Fitting a minibinder to a DUF86 domain-containing protein

A binder at this site faces mixed chemistry: a largely helical surface where hydrophobic side chains lie among histidines, acids and lysines. It has to cover the greasy parts without leaving polar groups buried and unpaired. The target was a DUF86 domain-containing protein from Cytophagales, and the binder was an 88-residue miniprotein facing it with its first and third helices.

Target sequence: MTPGEDLVHLQNIAQNILEIEGYLQEVDDYDNFTTDEADRAMIYDLLGQIGVAASLLSDDFKNQYEEIDFRVLESLRNAAYNEEMEIYHHPVWHIISKDLPYIREKIFDVKTKLEEQMDIEGGNTI

Starting binder: SSVIEFKSKEEIDTYISKNFLNIFNVAAELKKGKLSKEEIESDIKQMEDSIEKLKLNRSQFDEEDKEAAEVLIKLKKSLIEKLKKELQ

A model of the two together, with the target as the first chain:
Amino acid sequence: MTPGEDLVHLQNIAQNILEIEGYLQEVDDYDNFTTDEADRAMIYDLLGQIGVAASLLSDDFKNQYEEIDFRVLESLRNAAYNEEMEIYHHPVWHIISKDLPYIREKIFDVKTKLEEQMDIEGGNTI
Amino acid sequence: SSVIEFKSKEEIDTYISKNFLNIFNVAAELKKGKLSKEEIESDIKQMEDSIEKLKLNRSQFDEEDKEAAEVLIKLKKSLIEKLKKELQ
Repeated sequence: MTPGEDLVHLQNIAQNILEIEGYLQEVDDYDNFTTDEADRAMIYDLLGQIGVAASLLSDDFKNQYEEIDFRVLESLRNAAYNEEMEIYHHPVWHIISKDLPYIREKIFDVKTKLEEQMDIEGGNTI
Repeated sequence: SSVIEFKSKEEIDTYISKNFLNIFNVAAELKKGKLSKEEIESDIKQMEDSIEKLKLNRSQFDEEDKEAAEVLIKLKKSLIEKLKKELQ
């Protein structure tokens, strides 16, 4: 039961990462990030959604895929709602521009493994 | 020791990101208003130690990461002052 739900949460994380990376293809420096409040609010919301989805993953899943530091992902929710980040945007910029590519690689690798596992099991559905 | 042997740019970037996330987690706990005196004192000590660790290791950072480290130190100091006020 939980593997299917864990895949949905993982798919949500992956989709939100792709949306942030799509933004970075259009906005590639800190000054532009600081001046567009609407796009910045969208990024904070996407980070918050990643943190929430990570918190919904089962303990069994998190224990199985230790290559991902799920505590880091869960902490993104706290970053998204921190009042100091309305003044100091550098922490979020560092996370999305520097750390997110490493997180993405691990997320997509695990997602692929889980999808392949479920295709094998799902191939026997009647 | 406080000197870190970073093996890659990824390790440096991750180290900096985790320091930012620690600030956000402590700030969230403070906002909840349920920290004990001991927890507040422990958080202050850990952030003070973290500031010193950042200073000791900043020569290993490129210019962009040095700027991030300066913001980290500023935010940690601001949060330390908020925690001290909670002790009254």

Nothing was measured in a lab; the structures and every effect on binding were computed. Each round mutated the parent sequence, the best binder so far, and only an improvement replaced it.

The first round assessed I16→S, and its predicted binding was weaker than the parent's. In the first helix, both residues lay against target H94. Serine offers that ring much less nonpolar surface, which probably explains the loss.

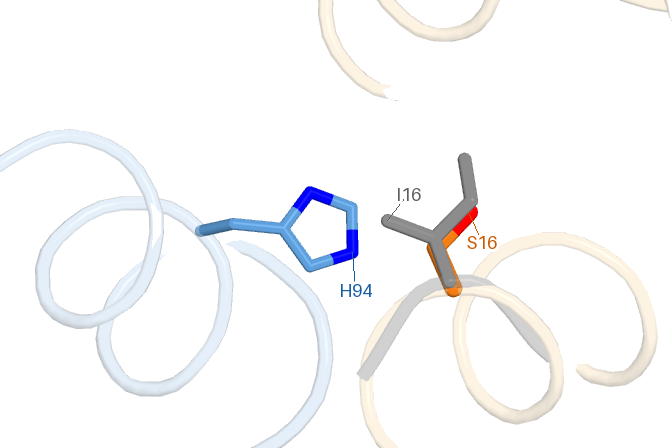
I16→S beside target H94, with the old side chain gray, the new one orange and target residues blue. In every panel, a dashed line is a polar contact in that particular model; some don't hold up in repeat predictions, and the text doesn't count them.

With T14→S and L21→A together, the binder was predicted to bind better, and both were carried forward. Position 14 lost its hydrogen bond to target D99. L21 had touched target V72, S75, L76 and I95, whereas alanine reached only V72, and binder F24 gained contact with S75 and I95. The smaller residue may have let that ring settle in, though neither mutation was tested alone.

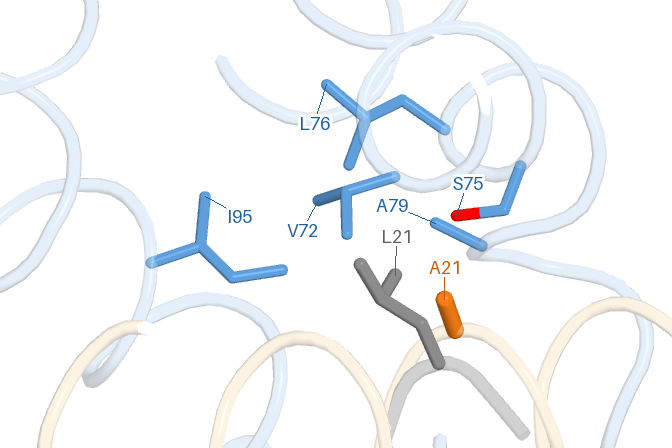
L21→A with target V72, S75, L76, A79 and I95.

F20→W weakened predicted binding. Tryptophan met target P91 and H94 as phenylalanine had, but binder D13 lost its backbone hydrogen bond to H94, and binder V71 left target H90. The larger ring may have nudged its neighbors out of place.

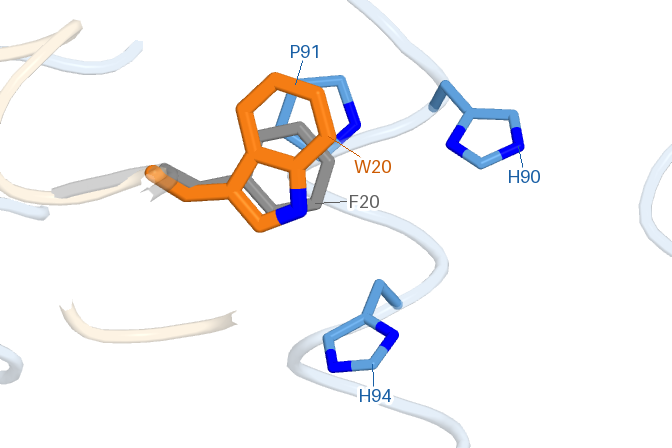
F20→W with target H90, P91 and H94.

Next came L83→M, whose modelled binding was on par with the parent's. Neither side chain made steady contact with the target from this spot in the third helix, so the parent stayed.

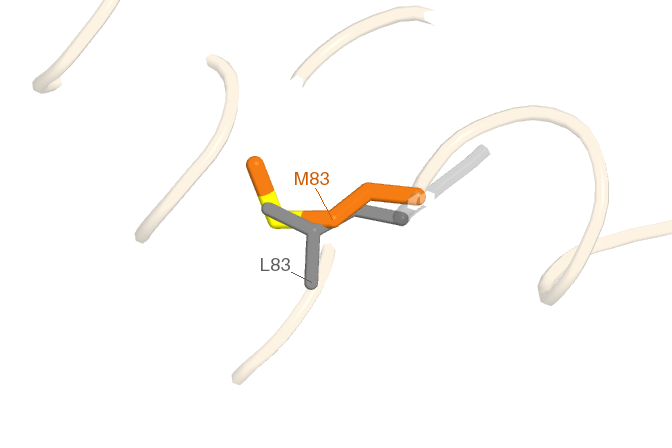
L83→M, with no target residue close enough to draw.

With I23→G, the binder was expected to bind far worse. Isoleucine had only grazed target N82, and the variant could not be placed reliably. So slight a contact hardly explains the drop, but glycine's flexibility may have unsettled the first helix.

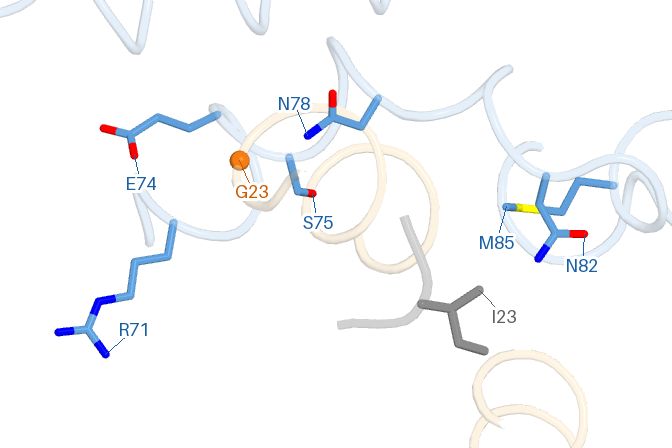
I23→G laid onto the parent's pose, with target R71, E74, S75, N78, N82 and M85.

E64→M greatly weakened predicted binding. In the third helix, a salt bridge to target K98 became a plain packing contact, and binder D13 lost its hold on target H94. Either change could have contributed, so this did not establish a need for the charge.

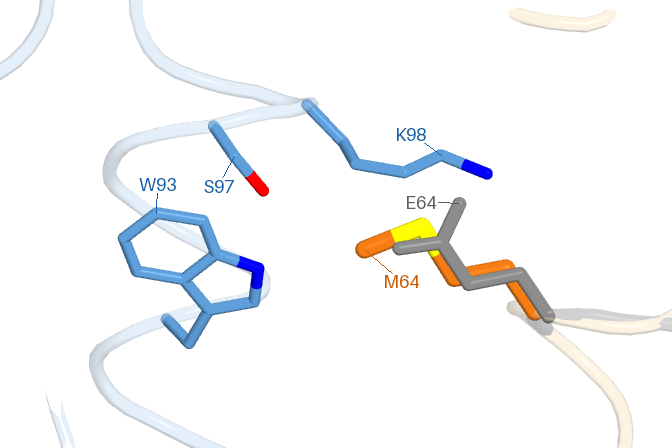
E64→M with target W93, S97 and K98.

For I16→Q with F24→W, computed binding was far weaker than the parent's. Glutamine still touched target H94, while tryptophan kept most of phenylalanine's partners, trading target M85 for L76. A polar residue at 16 may have hurt, as serine apparently had, or the larger ring may have fitted poorly.

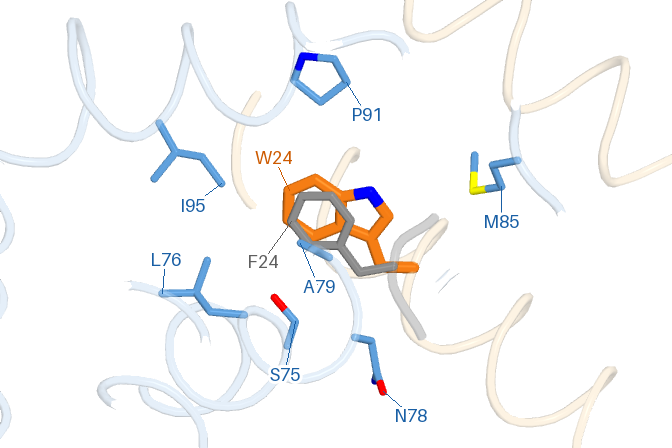
F24→W with target S75, L76, N78, A79, M85, P91 and I95.

Given A68→S, the binder was predicted to bind better, and this became the parent sequence. Alanine had made no steady contact, but serine's hydroxyl formed a hydrogen bond to target H90. That small addition apparently outweighed the contacts with target E84 and Y88 lost farther along the third helix.

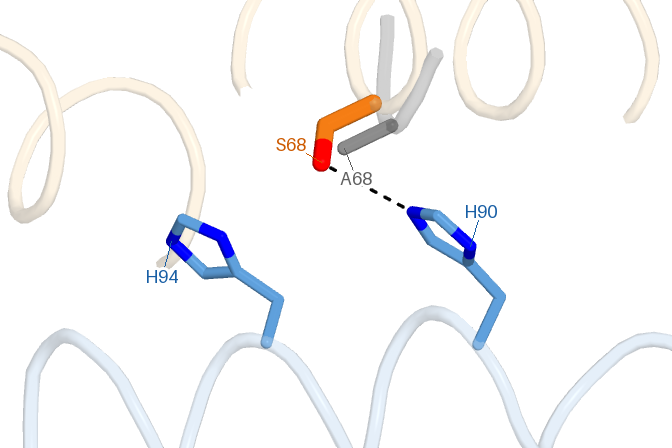
A68→S with target H90 and H94.

F24→L with S68→D sharply weakened modelled binding. Leucine touched target Y88 and P91 but gave up S75, N78, A79 and I95. Aspartate exchanged the bond to target H90 for one to H94 and a salt bridge with K98. The new polar contacts did not rescue the pair, though the cost could have come from either mutation.

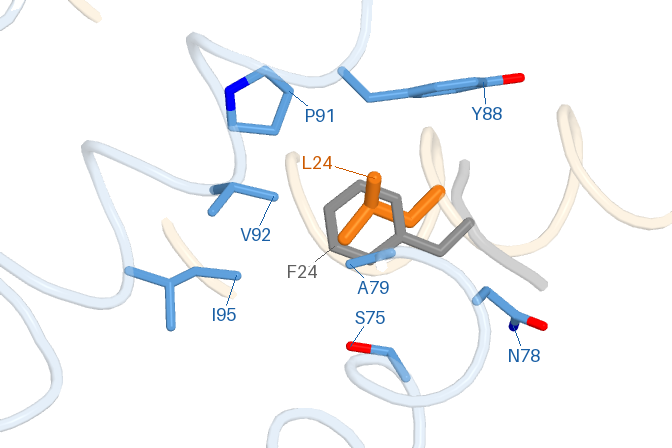
F24→L with target S75, N78, A79, Y88, P91, V92 and I95.

The S17→H variant's predicted binding was also far below the parent's. Serine had nestled against target V72 and hydrogen-bonded to H94 and D99. With histidine, no dependable binding arrangement emerged, suggesting a space too tight for a ring.

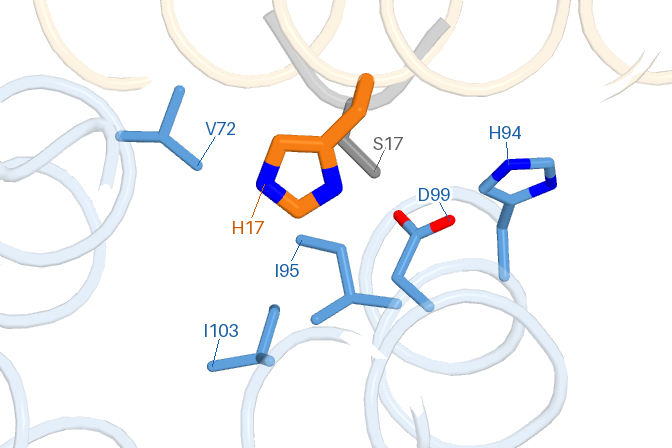
S17→H with target V72, H94, I95, D99 and I103.

With A21→Q and V71→G, the binder was expected to bind far worse, and its position became uncertain. A21 had rested on target V72, and binder V71 on target H90. Glutamine may have crowded the first contact, or glycine may have removed the second and loosened its helix.

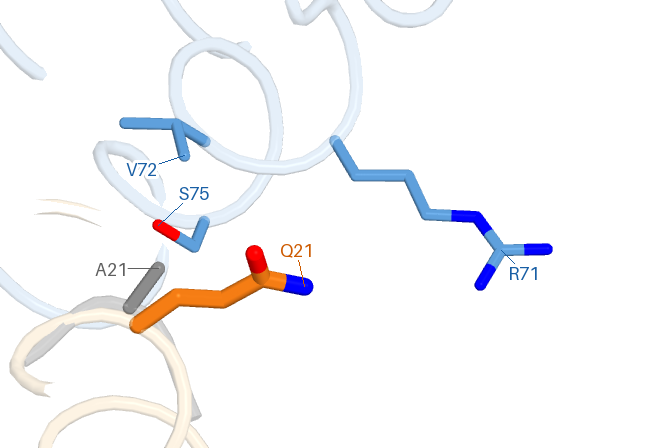
A21→Q with target R71, V72 and S75.

S14→A with A28→P greatly weakened computed binding. Position 14 still only brushed target D99. Proline kept contact with target N78 but lost Y81, while binder S17 lost its bond to target H94. Proline lacks the backbone NH that a helix relies on, making it the likelier, though unproven, cause.

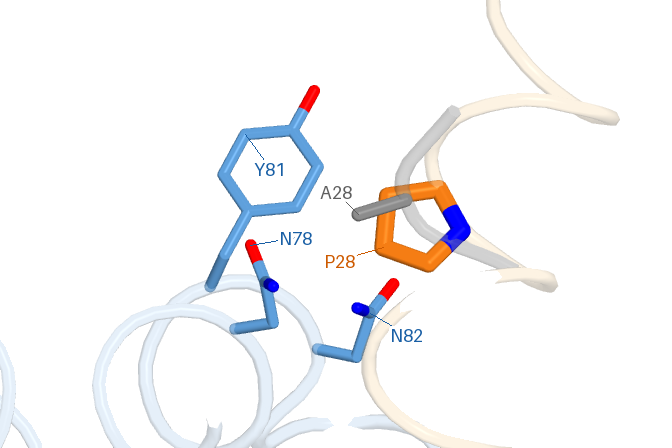
A28→P with target N78, Y81 and N82.

For N25→L with A28→L, predicted binding was far weaker than the parent's. L25 still touched target S75 but could not keep asparagine's hydrogen bond to N78. L28 touched target N78 and lost Y81, and binder F24 came away from N78. This polar edge seemed a poor home for the pair of leucines.

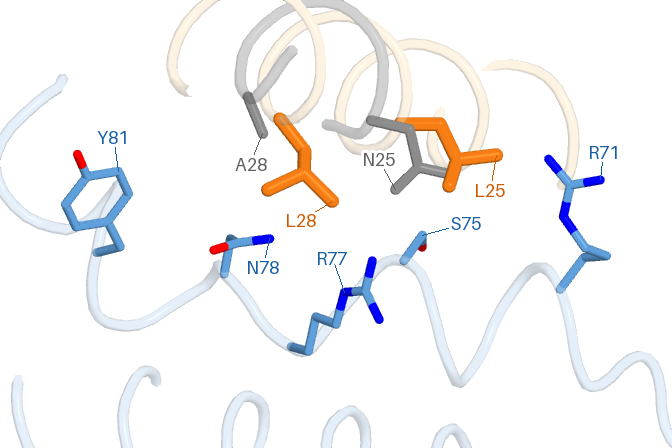
N25→L and A28→L with target R71, S75, R77, N78 and Y81.

With I23→L and V71→Y, the binder was predicted to bind about equally well. Position 23 had no steady contact before or after. Tyrosine kept valine's contact with target H90, reached I87 and P91, and hydrogen-bonded to the I87 backbone, while binder F24 lost target N78. The extra contacts brought no net gain, and the parent stayed.

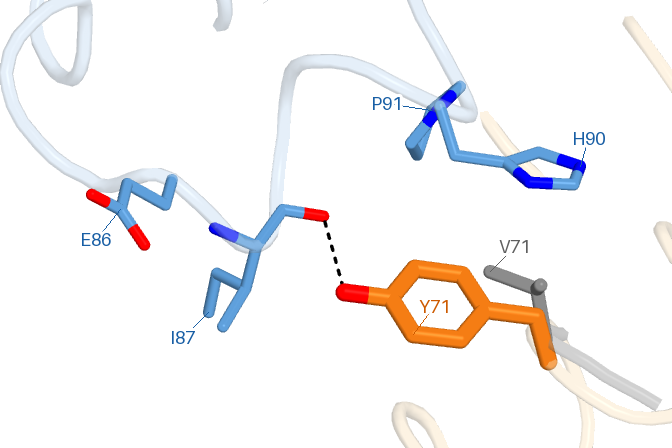
V71→Y with target E86, I87, H90 and P91.

K18→R with N25→D strengthened predicted binding, and both were carried forward. Arginine kept lysine's salt bridge to target D69 but no longer touched V72. Aspartate kept the contact with target S75 and the hydrogen bond to N78. Charged groups can improve such pairings, but the contacts did not explain the gain or assign it to either mutation.

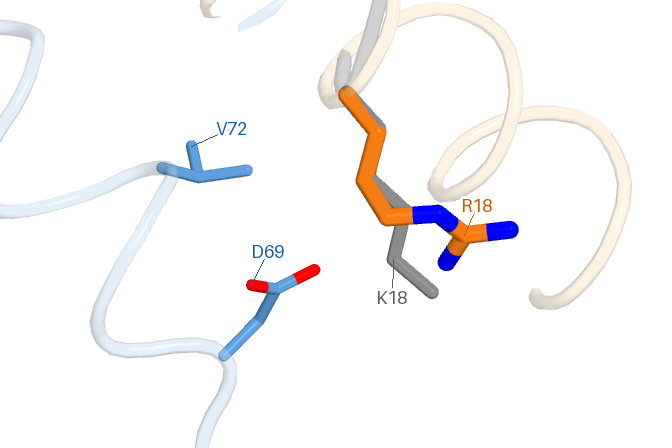
K18→R with target D69 and V72.

The F24→Y and E64→D variant had far weaker modelled binding than the new parent. Aspartate preserved the salt bridge to target K98, but tyrosine held only A79 and P91, losing S75, N78, Y88 and I95. Its hydroxyl may have been hard to bury, although the shorter acid could also have mattered.

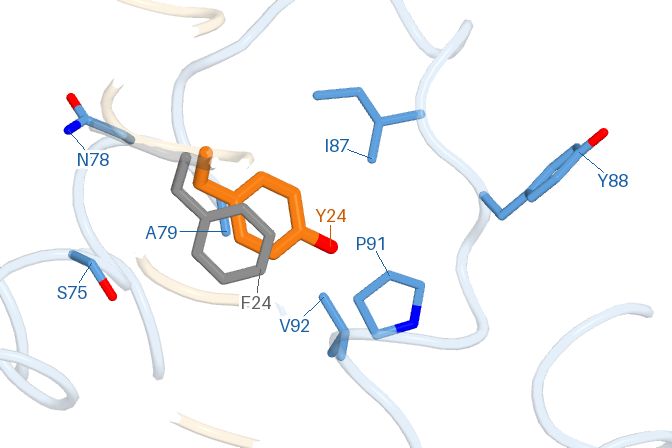
F24→Y with target S75, N78, A79, I87, Y88, P91 and V92.

With E64→K, the binder was expected to bind about as well as before, so the parent stayed. The salt bridge to target K98 vanished, while binder S68 gained a hydrogen bond to target H94. The bridge therefore looked dispensable here, and charge alone could not account for methionine's earlier result.

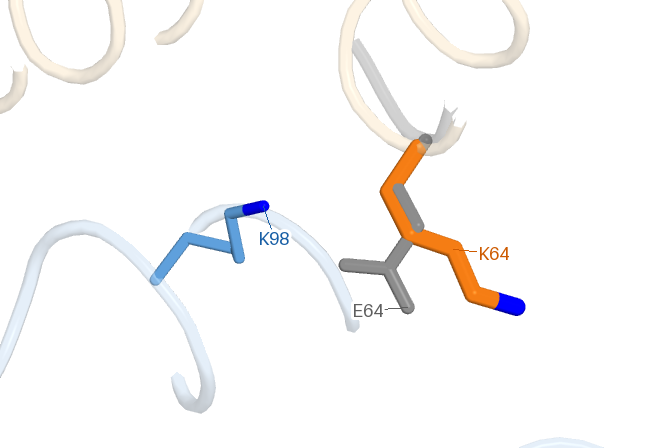
E64→K with target K98.

The best design carried T14→S, L21→A, A68→S, K18→R and N25→D. It was predicted to bind far better than the start, with a confidently modelled interface.

Final binder: SSVIEFKSKEEIDSYISRNFANIFDVAAELKKGKLSKEEIESDIKQMEDSIEKLKLNRSQFDEEDKESAEVLIKLKKSLIEKLKKELQ

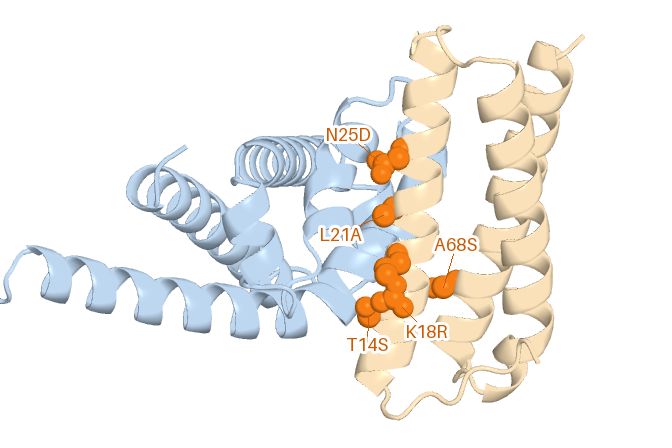
The final complex, with the target pale blue, the binder pale orange and side chains that differ from the start as orange spheres.

For this target, the predictions favor a hydrophobic center on the binder's first helix: I16 against target H94, F20 against P91 and H94, and F24 across S75, N78, A79, Y88, P91 and I95. Every replacement of F24 fared badly, though each came with a second mutation. Beside these, they favor small residues, with S17 bonding to target D99 and A21 resting on V72.

Around that center, they favor polar partners: binder D13 at target H94, R18 at D69, D25 at N78 and, from the third helix, S68 at H90. Binder position 71, also against H90, accommodated valine or tyrosine, and 64 accepted glutamate or lysine but not methionine. The predictions argue against larger rings at 17 or 20, small polar residues at 16, paired leucines near target N78, and glycine or proline within the contacting helices.